Student: A tyrosine on a loop stands out in this mostly helical site on the Death-on-curing family protein from Pyrodictiaceae.

The target is: MARKKVRRKRCVIRYPSVSLLLYIVEELCRHYPRDHIAVVSVDALESILESARYAARYTRSSCRVKKIIAAATLFYEAITRHPLTDGNKRFAVVLLRAFLKANRVRQPASAYEAAIRVARGEWSIEDLIEWLQHA

The starting minibinder is: MSFEKLKRFIANLESPEMRRIFFELAREYVRSGGSEEVRRKLKELFGEVADEFLSLLDAFIEIDREEERLERRR

Folding the sequences together gives this model.
Amino acid sequence: MARKKVRRKRCVIRYPSVSLLLYIVEELCRHYPRDHIAVVSVDALESILESARYAARYTRSSCRVKKIIAAATLFYEAITRHPLTDGNKRFAVVLLRAFLKANRVRQPASAYEAAIRVARGEWSIEDLIEWLQHA
Amino acid sequence: MSFEKLKRFIANLESPEMRRIFFELAREYVRSGGSEEVRRKLKELFGEVADEFLSLLDAFIEIDREEERLERRR
């Protein structure tokens, strides 16, 4: 690393498509049929993805930390924006697990319990970032 | 690898019979809480491509286990 600023290689973060998010909802419906889980708004799903992209893009951090910020944002937004009629915590857990695997980030324990803490207002995005960093 | 692999895997279940077998085993896997026998059958029949789908199923098992624990605390 020279003393002058070197243009950094672009961090490649693998985001799910909206079609993959809809597929996750389909699987939720198959495994929890009594809950009548449905998408309230496809725009809400798109907004969740856009928020994560924005948060990661405009943070000056390592690629690993950018991926963690994206993951925390996805998880937080999936729970708090209520894109589904029911099952938003479950959706967030599935989405988080898939995102971390796709980006080769270490999986934390107890993701459903984390979802409950977010839903209760006990955890912020910053708490999620710390939780993921120490996984 | 992970998102596109999963999409291609689902799309590549071309045979109705293979699709039915896959989803029957997937249901059994989740219902059993992650039976190693069922996991092996899925990997034997569908290979390493099934690993991405198994990761998804493991998330459902996690959710069910945690929900049950929290209900018992009440």
């Amino acid at each position: 690393m020279a003393r002058k600023k070197v243009r950094r290689k672009r961090c490649v973060i693998r985001y799910p498509s909206v079609s993959l998010l809809l597929y996750i909802v389909e699987e939720l419906c198959r495994h929890y049929p009594r809950d009548h889980i449905a998408v309230v708004s496809v725009d809400a799903l798109e907004s969740i993805l856009e928020s994560a992209r924005y948060a990661a893009r405009y943070t000056r951090s390592s690629c690993r930390v950018k991926k963690i910020i994206a993951a925390a944002t996805l998880f937080y937004e999936a729970i708090t924006r209520h894109p589904l009629t029911d099952g938003n915590k479950r959706f967030a857990v599935v989405l988080l697990r898939a995102f971390l695997k796709a980006n080769r980030v270490r999986q934390p324990a107890s993701a459903y319990e984390a979802a409950i803490r977010v839903a209760r207002g006990e955890w912020s995005i910053e708490d999620l970032i710390e939780w993921l960093q120490h996984a | 690898m992970s998102f596109e692999k999963l999409k291609r895997f689902i799309a590549n279940l071309e045979s109705p019979e293979m699709r039915r077998i896959f989803f029957e085993l997937a249901r059994e896997y989740v219902r059993s809480g992650g039976s190693e026998e069922v996991r092996r059958k899925l990997k034997e029949l569908f290979g390493e491509v099934a690993d991405e789908f198994l990761s998804l199923l493991d998330a459902f098992i996690e959710i069910d286990r945690e929900e049950e624990r929290l209900e018992r605390r009440r």

How do they meet?

Tutor: The binder's fourth helix runs across the site and hydrogen-bonds to that tyrosine, the target's Y32, with its first two helices alongside. All structures and outcomes here are computed, without experimental confirmation.

Student: The first candidate changes the binder with F3W. F3 lies in helix 1, against the target's Y15, P16, L20, A98 and A102.

Tutor: Computed binding holds level, so the start remains the working design. Tryptophan keeps the target's L20 and A98, and its extra bulk apparently adds nothing.

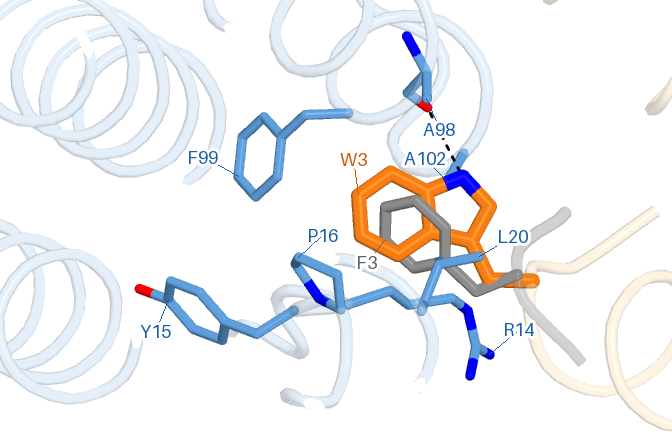
F3W beside the target's L20 and A98, with the old side chain gray, the new orange and target residues blue. The close-ups each come from a single predicted structure, whose polar contacts are dashed; only those that persist from model to model count as bonds in the text.

Student: What about F3L, L6I, K7G and E52R together? L6 rests on the target's Y23, while K7 and E52 only graze its S19 and K101.

Tutor: That scores far below the working design. L3 keeps part of its patch, but I6, G7 and R52 have no lasting contacts. Glycine may also loosen helix 1, though no single change can be blamed.

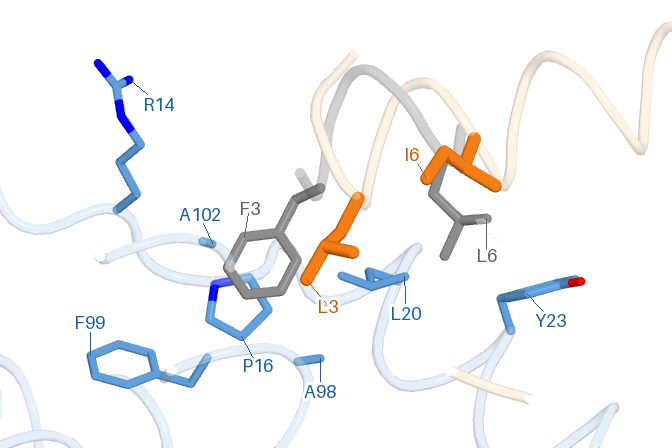
F3L and L6I near the target's L20, Y23 and A98.

Student: And F60R? F60, in helix 4, sits among the target's E27, L28, H31, Y32 and V94.

Tutor: Computed binding goes down sharply, and the model cannot place the binder reliably. Burying a charge against leucine and valine is probably costly, even with a glutamate nearby.

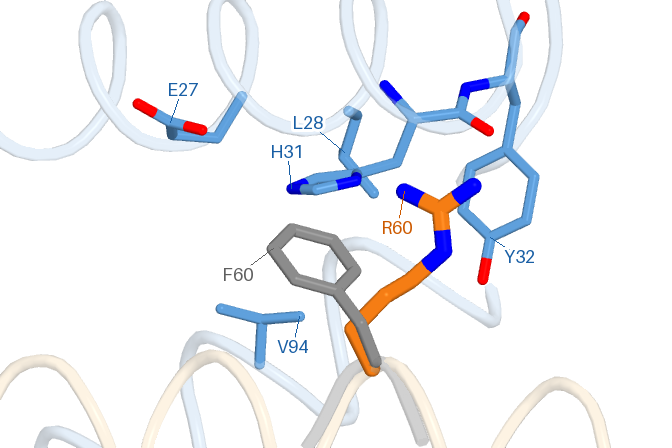
F60R laid onto the earlier pose, among the target's L28, H31, Y32 and V94.

Student: What does E52R do alone, where helix 4 brushes the target's K101?

Tutor: It comes out behind in the prediction. Arginine finds no stable partner. Swapping negative for positive near a lysine may be unfavorable, although the original contact is faint.

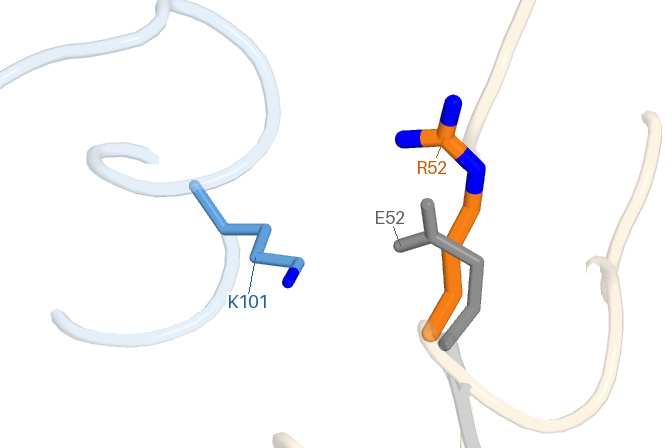
E52R near the target's K101.

Student: Next come I10F, V30Q, F60E and E62W. I10 touches the target's Y23 and V30 its H31, F60 is nestled as before, and E62 pairs with its R97 and bonds to its A111 backbone.

Tutor: This is far less likely to bind, by the model, and its placement is uncertain. Another charge at position 60 and the removal of a salt bridge partner are plausible causes, but they can't be separated.

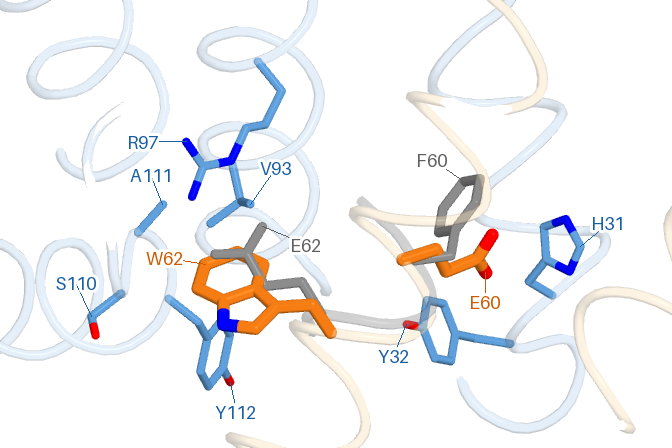
F60E and E62W laid onto the earlier pose, near the target's H31, Y32 and R97.

Student: How about L57K? L57, in helix 4, just skims the target's H31.

Tutor: The prediction is about even, so L57 stays. Lysine forms a salt bridge with the target's E27, but competition from water may cancel the benefit.

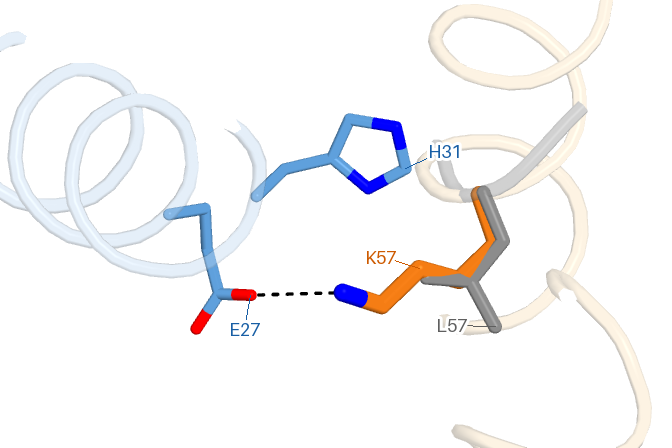
L57K with the target's E27 and H31.

Student: And V30N, where helix 2 leans on the target's H31?

Tutor: Computed binding hardly moves, and V30 stays. Asparagine keeps the contact and adds a hydrogen bond to the histidine, perhaps only replacing one with water.

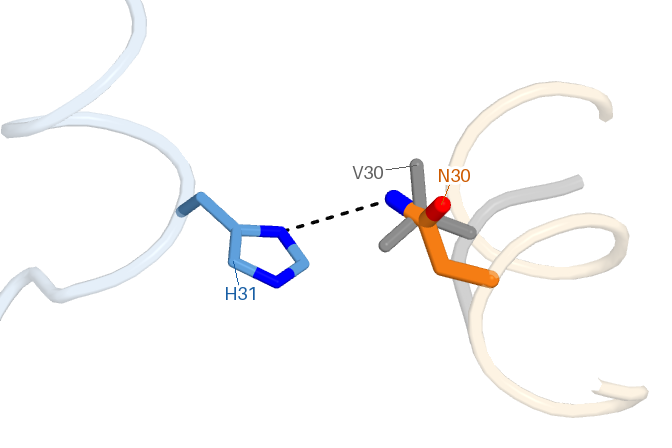
V30N beside the target's H31.

Student: What about D64N? D64, in helix 4, hydrogen-bonds to the target's Y32.

Tutor: It comes out ahead in the prediction and becomes the working design. Asparagine keeps the bond, and the binder's M1 now meets the target's K101. A neutral amide may be cheaper to shield from water here, though the contacts don't settle why.

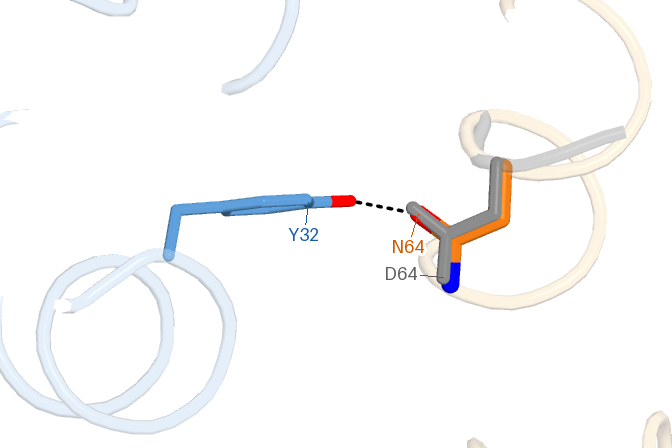
D64N beside the target's Y32.

Student: Then F3V? F3 now touches the target's R14, Y15, P16, L20 and A102.

Tutor: Computed binding goes down. Valine loses hold of the target, while the binder's M1 leaves the target's K101 and I10 leaves its Y23. Since tryptophan is tolerated, helix 1 seems to need a large side chain here.

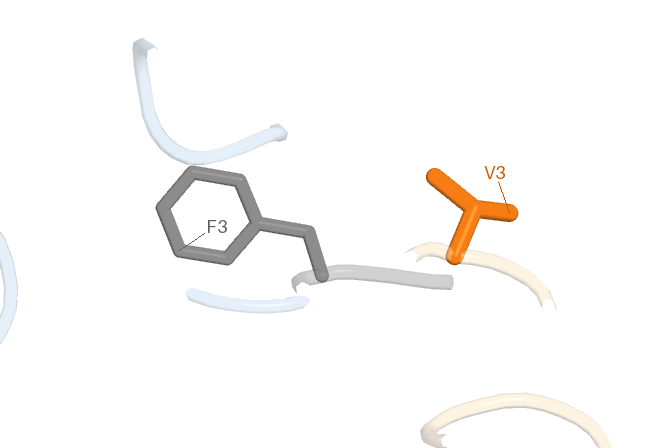
F3V, with the old binder laid onto the new pose and no target residue close enough to draw.

Student: And K7R, where helix 1 grazes the target's S19?

Tutor: It scores about the same, so K7 stays. Arginine keeps the charge and makes no persistent contact, suggesting a peripheral position.

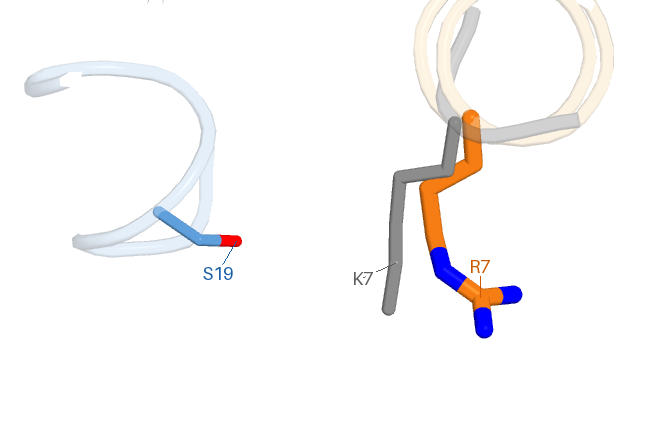
K7R near the target's S19.

Student: Suppose we combine F3W, K7E, L56Y and E62Q. L56, in helix 4, touches the target's Y23 and V94, and the others sit as before.

Tutor: The set is computed to be strongly unfavorable. W3 covers its patch and E7 bonds to the target's L20 backbone. But Y56 shifts to the target's I24 and A98, and Q62 gives up its R97 and A111, merely brushing S110. Those helix 4 losses may outweigh the new contacts.

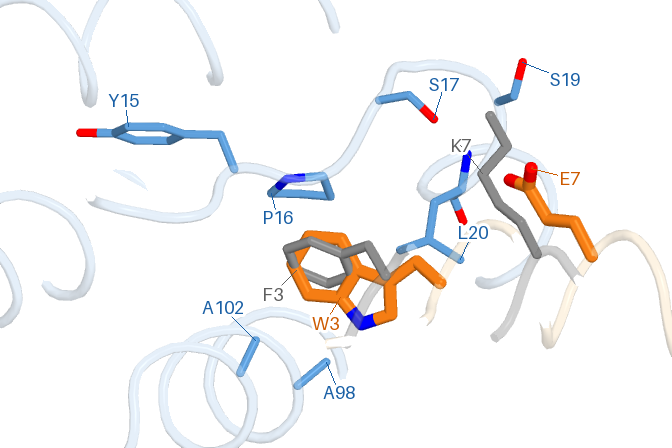
F3W and K7E near the target's P16, S19 and L20.

Student: What of I10E, where helix 1 lies against the target's Y23?

Tutor: It is less likely to bind, by the model. Glutamate still touches the ring but sits near the target's E26, so repulsion and a less oily surface probably count against it.

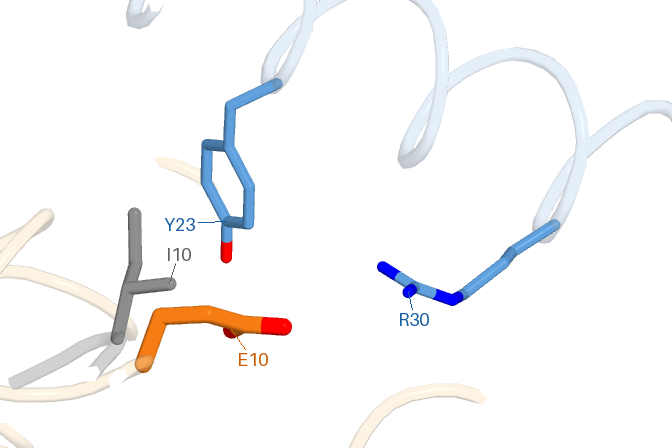
I10E with the target's Y23 and R30.

Student: And N64Y, replacing the asparagine bonded to the target's Y32?

Tutor: That falls far behind in the prediction. The hydrogen bond goes, and the binder's F60 loses Y32 too, while its E67 switches its hydrogen bond from the target's Y112 to Y32. The ring seems too bulky for a spot suited to aspartate or asparagine.

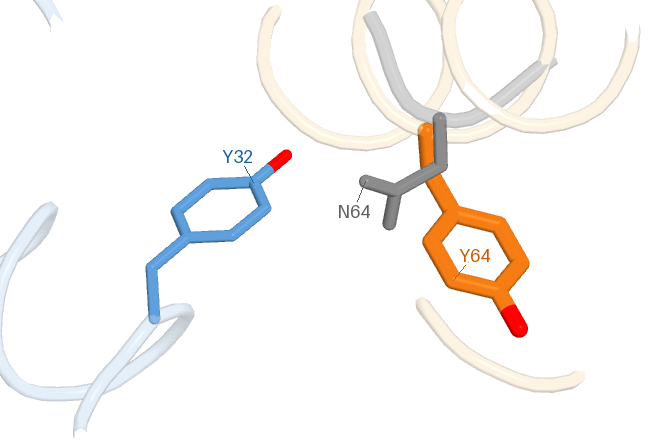
N64Y beside the target's Y32.

Student: How do F3L, I10V, I63M and L70N fare? Besides the helix 1 contacts, I63 sits against the target's R90, V93 and Y112, and L70 against Y112.

Tutor: Computed binding drops steeply, with no dependable placement. Altering hydrophobic contacts on both helices at once may be too much, but the individual effects are unknown.

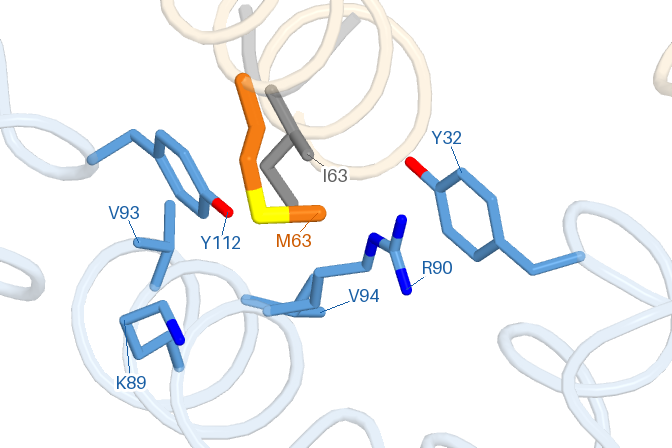
I63M laid onto the earlier pose, near the target's R90, V93 and Y112.

Student: Now F23R, V30A, I63V and E67I. The binder's F23 touches the target's R30, and E67 pairs with its R90 and bonds to its Y112. V30 and I63 sit as before.

Tutor: They score far below the working design. R23 faces the target's like-charged R30, A30 scarcely reaches its H31, and V63 slips from its R90 and Y112. I67 touches both but cannot make polar bonds, and the binder's E62 loses its salt bridge. Any of these could contribute.

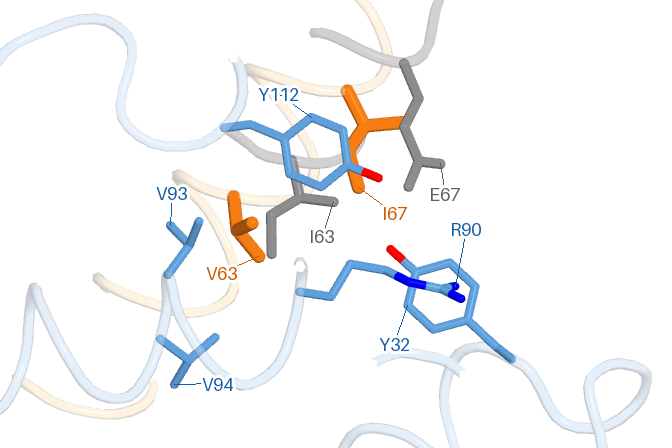
I63V and E67I near the target's R90, V93 and Y112.

Student: And A26K, F60I, I61V and N64D? A26, in helix 2, skims the target's H31, and I61 has no regular contact. F60 sits in its usual hollow, and N64 bonds to the target's Y32.

Tutor: Computed binding goes up, and all are carried forward. K26 bonds to the target's Y23 and pairs with its E27, despite its R30 nearby. I60 keeps the target's E27, L28, H31 and Y32 but loses V94, and V61 stays clear. D64 both bonds to and rests against Y32. Aspartate does worse than asparagine in the earlier comparison, so the gain may come from the other changes or the new setting.

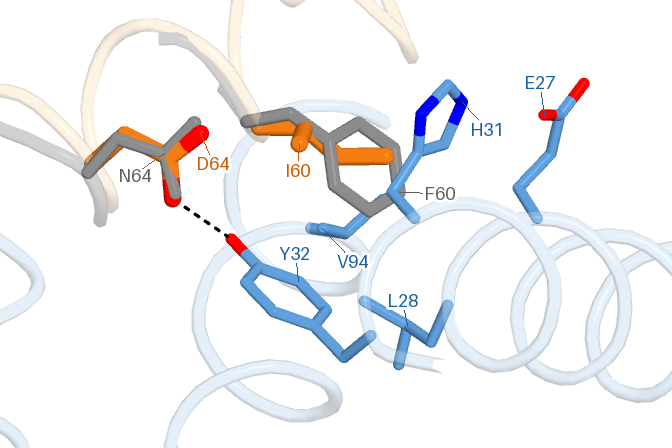
F60I and N64D among the target's E27, L28, H31 and Y32.

Student: Which design is best overall?

Tutor: That one. It scores far above the start in the prediction, with a confidently modelled interface.

Its sequence is: MSFEKLKRFIANLESPEMRRIFFELKREYVRSGGSEEVRRKLKELFGEVADEFLSLLDAIVEIDREEERLERRR

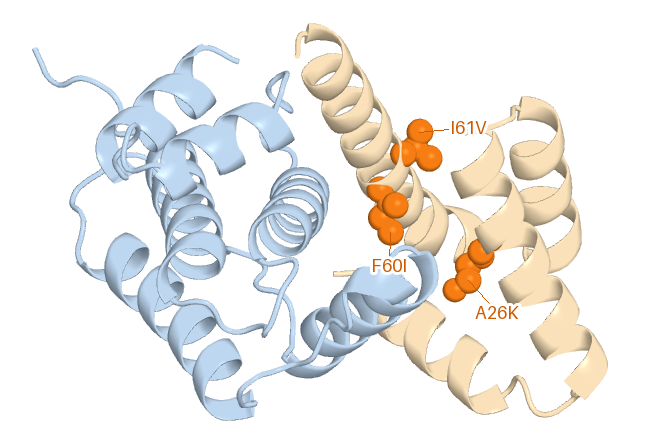
The final complex, with the target pale blue, the binder pale orange and side chains differing from the start as orange spheres.

Student: So what does this target want?

Tutor: The predictions favor a hydrophobic face on binder helix 4: L56, A59 and I63 over the target's V93 and V94, and phenylalanine or, in the final combination, isoleucine at 60 against its L28, H31 and Y32. Position 64 suits a small hydrogen-bonding side chain for Y32. The best designs keep E62 and E67 opposite the target's R97 and R90, though neither is changed alone.

On helix 1, they favor a large aromatic at 3 near the target's L20 and a hydrophobic residue at 10 against its Y23. On helix 2, K26 reaching the target's E27 belongs to the best combination, but an added polar bond alone may bring nothing. They disfavor charge at binder position 60, a bulky ring at 64, a small side chain at 3, glutamate at 10 and arginine at 52.